Designing a minibinder against 2-amino-thiazoline-4-carboxylic acid hydrolase

Target, from Alphaproteobacteria: MPEERLGILEQRRIEAAFAKGIYEEMKAELGEARAKAILSRAVVKLAKQTAAEMAKEAPGGEGTLEHFIALQPLWTKGDALSIETLRKDARHYDFNVTRCRYAEMYREMGLADLGAVLSCNRDGAFCEGYHPKLKLERSQTIMGGATHCDFRYTMEE

Starting binder: SSSSSSFSIPERLIRLARLAAFIMEALSGDSGGDSKELQRLIKLIAEILREFAEKFEKYKSRRFGDFFF

The two are predicted to dock like this:
Amino acid sequence: MPEERLGILEQRRIEAAFAKGIYEEMKAELGEARAKAILSRAVVKLAKQTAAEMAKEAPGGEGTLEHFIALQPLWTKGDALSIETLRKDARHYDFNVTRCRYAEMYREMGLADLGAVLSCNRDGAFCEGYHPKLKLERSQTIMGGATHCDFRYTMEE
Amino acid sequence: SSSSSSFSIPERLIRLARLAAFIMEALSGDSGGDSKELQRLIKLIAEILREFAEKFEKYKSRRFGDFFF
């Protein structure tokens, strides 16, 4: 049988199903705040490692803003995000997320309170792992109750 | 290449295993709980990962959502 290939939305579903049982056991043993902190640290480290590996796949073996933007289909596959692009040039990539199916998925799984831990908290760490000069500013998320996520990427000189 | 926009089943399992390893690392670095409680949680994480790996091998050609839900 041909191997099934999935975007990041389905990978997050797998990770959420795995994390749910572990989180409940950590919560029972250590309390909610510590369980979330442990899980968040793990997810952040995974994001940094993944980003560093993806950056090595860029032409020349070092991440660029162009290659970083070209990664976005992994996150949007299956209409997982609705995106409004505001700026895209040599040093800037600005967009809004106006619908986030990751947030909808976590809610449907009964994991709404872990959504930021399992997804949104990765985004700064992913930039850090991808390239030391790639910076993210984001002041709000749909996961946190806002109408949109305001992603503002800058590749510093 | 163009195939890098998605993850194969082996890649998904590797990513899950890495998440498990980082959870165990973060758990070991936490100053709470005693040694027995920490080891029990680490063993539990490993057992859950093994169960997911077995499900991946058994159902790798089937629709993925049905497998986990």
């Amino acid at each position: 049988m041909p191997e099934e290939r999935l975007g990041i939305l389905e990978q997050r579903r797998i990770e959420a199903a795995f994390a749910k049982g572990i989180y409940e056991e950590m919560k029972a043993e250590l309390g909610e705040a510590r369980a979330k902190a442990i899980l968040s640290r793990a997810v952040v480290k995974l994001a940094k490692q993944t980003a560093a590996e993806m950056a090595k796949e860029a032409p020349g073996g070092e991440g660029t803003l162009e290659h970083f933007i070209a990664l976005q289909p992994l996150w949007t596959k299956g209409d997982a995000l609705s995106i409004e692009t505001l700026r895209k040039d040599a040093r800037h990539y600005d967009f809004n997320v106006t619908r986030c199916r990751y947030a909808e998925m976590y809610r449907e799984m009964g994991l709404a309170d872990l959504g930021a831990v399992l997804s949104c908290n990765r985004d700064g760490a992913f930039c850090e792992g991808y390239h030391p000069k790639l910076k993210l500013e984001r002041s709000q998320t749909i996961m946190g109750g806002a109408t949109h996520c305001d992603f503002r990427y800058t590749m510093e000189e | 290449s163009s195939s890098s926009s998605s993850f194969s089943i082996p890649e998904r399992l590797i990513r899950l295993a890495r998440l498990a390893a980082f959870i165990m690392e973060a758990l070991s670095g936490d100053s709470g709980g005693d040694s027995k409680e920490l080891q029990r949680l680490i063993k539990l994480i490993a057992e859950i990962l093994r169960e997911f790996a077995e499900k991946f091998e058994k159902y790798k050609s089937r629709r993925f959502g049905d497998f986990f839900f």

All structures and changes in binding described here are a computational model's predictions, not observations.

Round 1. The binder receives I9H and E37K. Loop residue I9 grazes target E4, while E37, on helix 2, lies against the like-charged target E29. The pair scores above the starting design and becomes the baseline. In a shifted pose, H9 meets target L6, and K37 packs against E29 and L30, hydrogen-bonding to the E29 backbone. Relief of charge repulsion probably helps, though neither edit is tested alone.

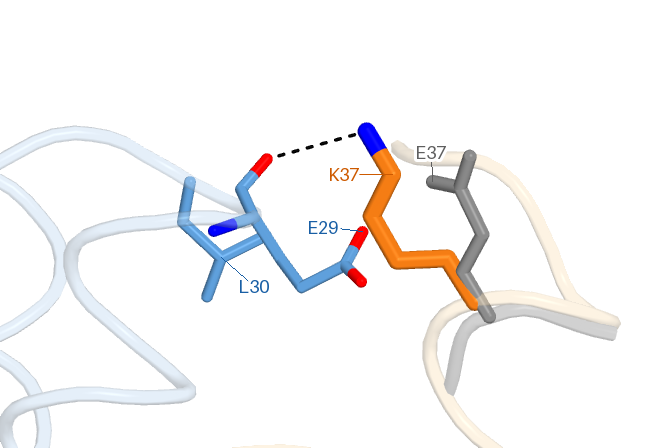
E37K beside target E29 and L30, with the old side chain gray, the new one orange and target residues blue. In every panel, a dashed line is a polar contact in that particular model; the discussion ignores those that don't recur across predictions.

Round 2. L19Y alters a helix 1 leucine touching target E15 and L46; L41R alters a helix 2 leucine lying across target E25, M26, E29 and L30. The variant scores far below the baseline. No reliable pose emerges, so contacts cannot explain the loss, but charge may be unwelcome beside M26 and L30.

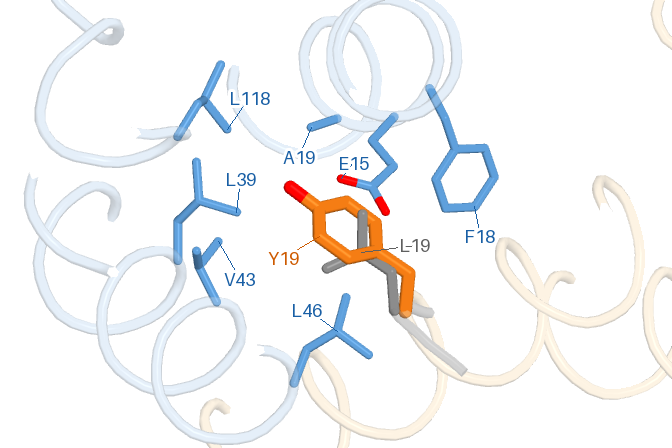
L19Y with target E15, F18, V43 and L46.

Round 3. L19Y returns with E25D, which shortens the binder's salt-bridge partner for target K45. The result is about level, and the baseline stays. D25 keeps the bridge, and Y19 adds contacts with target F18, A19 and V43. Since tyrosine fits here, L41R becomes the likelier cause of round 2's loss.

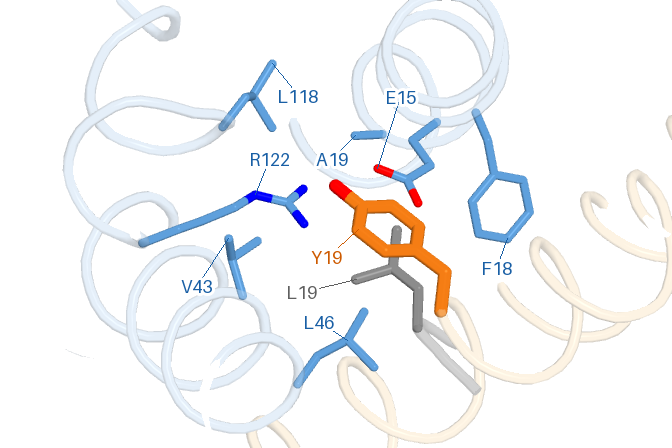
L19Y among target E15, F18, A19, V43 and L46.

Round 4. The edits are D30E, R40K and I45Y. Binder D30 and R40 form salt bridges with target R34 and E29 respectively, and I45 touches target I22. Together they are computed to be unfavorable. Both bridges survive, E30 adds another to target R41, and Y45 reaches F18. However, the pose shifts and binder H9 and R12 lose contacts, which may outweigh those gains.

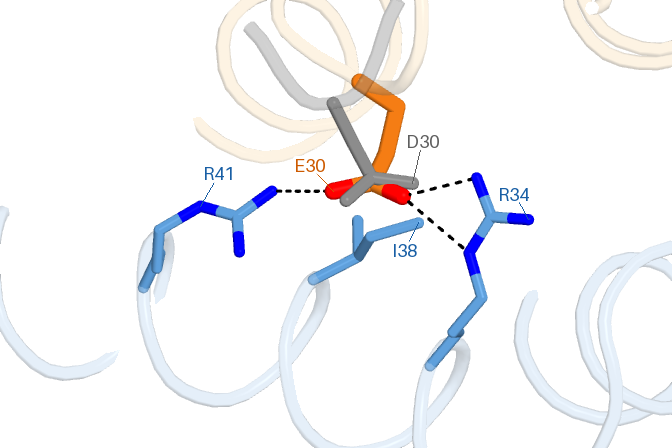
D30E near target R34, I38 and R41.

Round 5. F22Y, E25A and L49N change the binder's ring against target A42, K45, L46 and Q49, its bridge to K45, and a leucine on F18. This combination scores far below the baseline. The pose moves; Y22 keeps its neighbors and hydrogen-bonds to Q49, but A25 and N49 make no lasting contact. Losing the bridge or the nonpolar cover on F18 could be responsible.

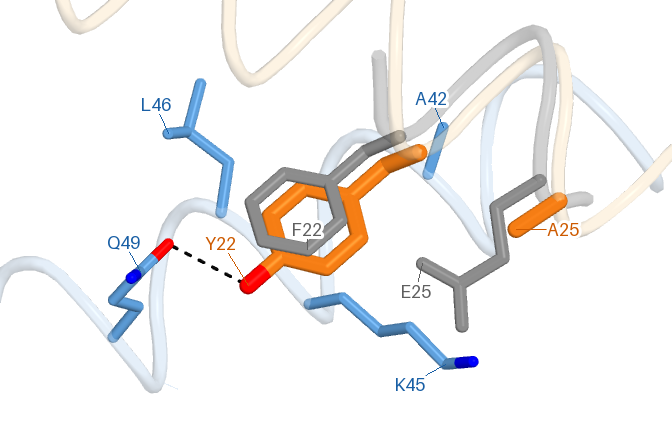
F22Y and E25A with target A42, K45, L46 and Q49.

Round 6. R15V, I23N and L27M all fall on helix 1. R15 touches target Q11, I23 sits among target I22, L39 and A42, and L27 rests on I38. The set is computed to be strongly unfavorable, and its placement is uncertain. Polar asparagine in a hydrophobic site is a plausible cause, though unproven.

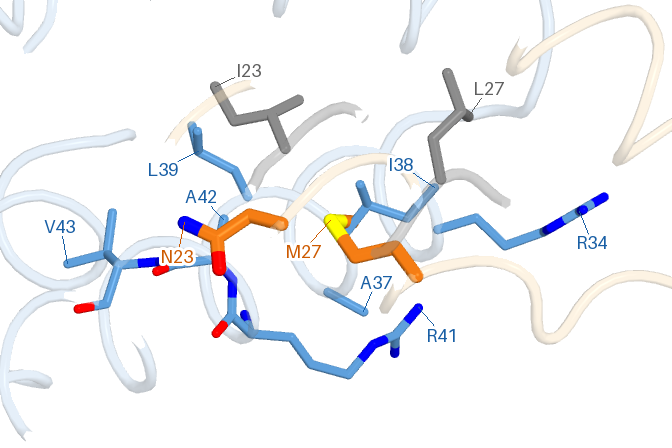
I23N and L27M, superimposed on the baseline pose, near target R34, I38, L39 and A42.

Round 7. L16V shortens a side chain spanning target I14, E15 and F18, and D30G removes one touching target R34 and I38. The design scores below the baseline. V16 retains only F18, and G30 loses its contacts. Either loss could matter, and glycine also tends to destabilize helices.

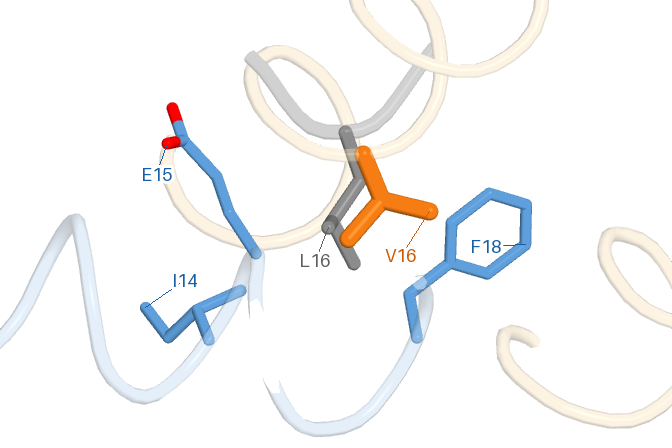
L16V with target I14, E15 and F18.

Round 8. E11I replaces a residue brushing target L6, while F22Y again changes the ring beside target A42, K45, L46 and Q49. The computed effect is roughly neutral, leaving the baseline in place. I11 finds no stable partner, and Y22 again hydrogen-bonds to Q49. Tyrosine appears tolerated, which points to E25A or L49N in round 5.

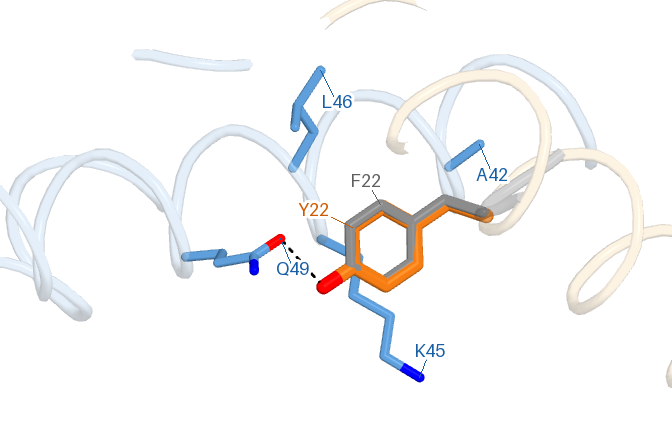
F22Y against target A42, K45, L46 and Q49.

Round 9. Next come A20I, F22Q and K37H. Binder A20 faces target F18, F22 covers the A42 and L46 patch, and K37 contacts E29 and L30. The variant scores far below the baseline, without a dependable pose to interpret. Crowding at position 20, loss of the ring and loss of the lysine's charge are all possible explanations.

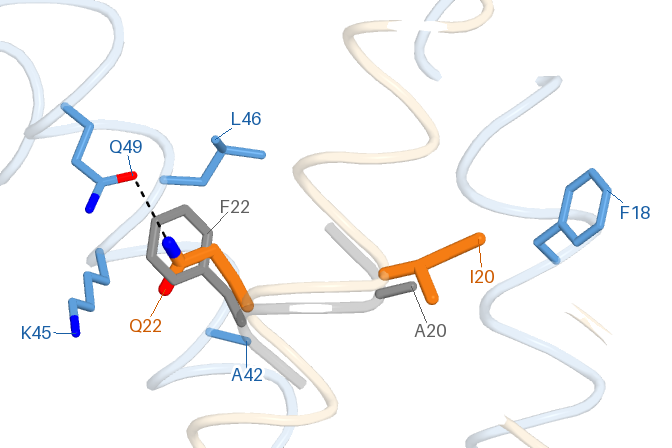
F22Q and A20I with target F18, A42, K45, L46 and Q49.

Round 10. A26V enlarges a residue on target I38, and R40H replaces an arginine bridging to target E29. They score about even with the baseline and are not kept. V26 additionally reaches target R41, A42 and K45, while H40 touches E29 without a salt bridge. A gain and a loss may cancel.

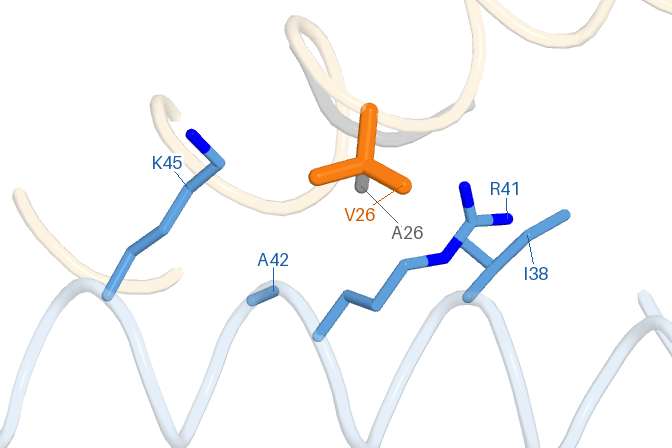
A26V among target I38, R41, A42 and K45.

Round 11. S5V, A26L and L44A change a loop serine with no regular partner, the alanine on target I38, and a leucine on target E25. The trio is computed to be favorable, and all three edits enter the baseline. V5 packs against target I14, L26 trades I38 for R41, A42 and K45, and A44 still touches E25. Added nonpolar packing may explain the gain, but no edit can be credited individually.

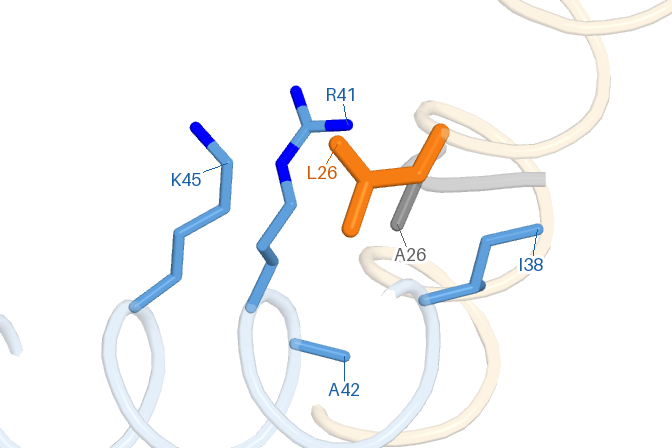
A26L with target I38, R41, A42 and K45.

Round 12. The edits are R12D, I48V and F52L. Binder R12 packs against target L6 and I14, bridges to E10 and hydrogen-bonds to Q11. I48 touches target F18, G21 and I22, and F52 covers I14, A17 and F18. The design scores far below the new baseline. D12 only skims L6 and Q11, while V48 and L52 keep just F18. Reduced packing and an acid near E10 probably both hurt.

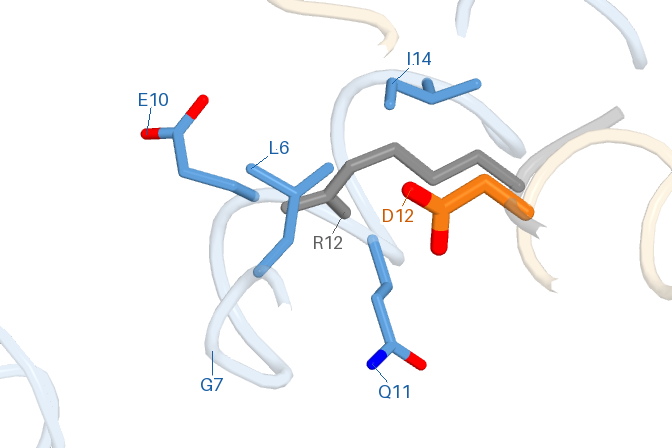
R12D near target L6, E10, Q11 and I14.

Round 13. R12N changes the same arginine, and L27N replaces the leucine on target I38. This pair is computed to be unfavorable. N12 retains only the hydrogen bond to Q11, and N27 makes glancing contacts. Asparagine seemingly supplies neither arginine's reach and charge nor leucine's hydrophobic surface.

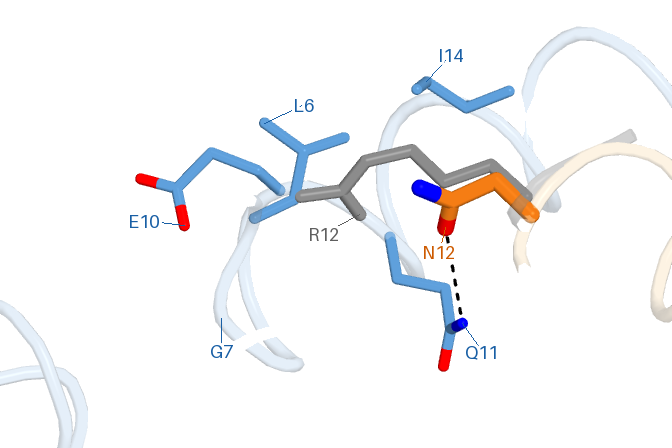
R12N beside target L6, E10, Q11 and I14.

Round 14. S8D and D66R alter binder loop residues that lack persistent target contacts. The variant scores much like the baseline, which is retained. Neither new side chain engages the target, which likely explains the indifference.

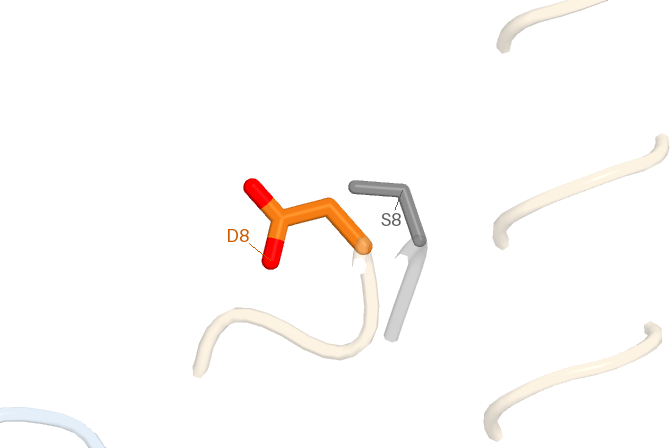
S8D, with no target residue close enough to draw.

Round 15. E11A replaces a glutamate touching target L6 near the like-charged E3, and L16Q replaces the leucine across target I14, E15 and F18. Together they score below the baseline. A11 loses contact and Q16 keeps only F18. The echo of round 7 suggests that leucine's coverage matters at position 16.

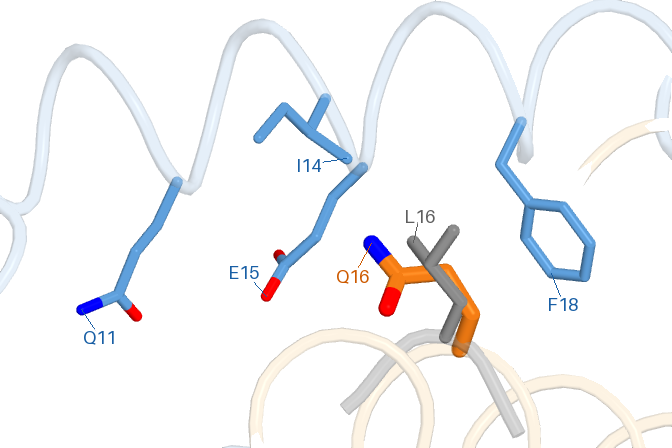
L16Q with target Q11, I14, E15 and F18.

Round 16. S6D, D30Q and L41Y change a serine grazing target I14, the aspartate paired with target R34, and the leucine across target E25, M26, E29 and L30. The edits are computed to be unfavorable. D6 brushes target E10, Q30 touches I38 but loses R34, and Y41 keeps only E29. The lost salt bridge and hydrophobic packing are likely contributors.

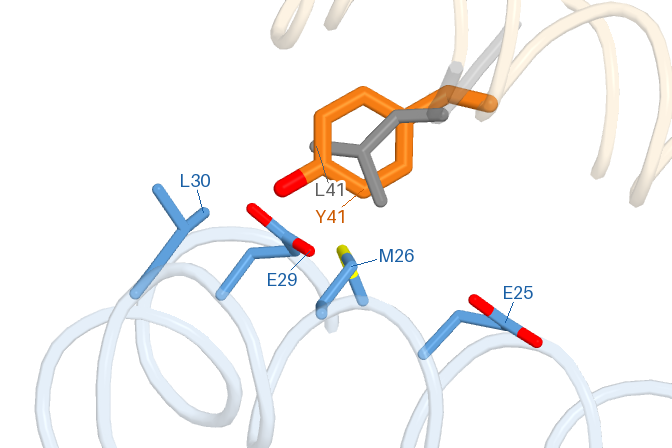
L41Y with target E25, M26, E29 and L30.

The best design comes from round 11, carries S5V, I9H, A26L, E37K and L44A, and scores above the start with a confidently predicted interface.

Final binder: SSSSVSFSHPERLIRLARLAAFIMELLSGDSGGDSKKLQRLIKAIAEILREFAEKFEKYKSRRFGDFFF

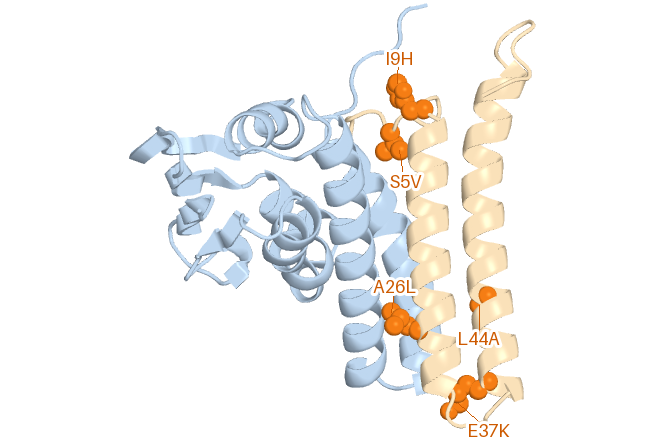
The final complex, with the target pale blue, the binder pale orange and side chains that differ from the start as orange spheres.

Since edits always come in groups, preferences at single positions remain inferences. The predictions favor a hydrophobic core over target I14, F18 and I22, supplied by binder L16, A20, I23, I45, I48, L49 and F52. They also favor leucine at binder 41 against target M26 and L30, leucine at 27 against I38, and an aromatic ring at 22 beside A42 and L46. Tyrosine seems tolerated at 19 and 22, and position 26 has room for leucine.

Around that core, the predictions favor complementary charges: binder R12 for target E10, D30 for R34, and K37 and R40 near E29. They disfavor shortening the core side chains or making them polar, replacing R12, D30 or L41, and placing acids beside the target's glutamates. Extra contacts at one position do not guarantee better predicted binding.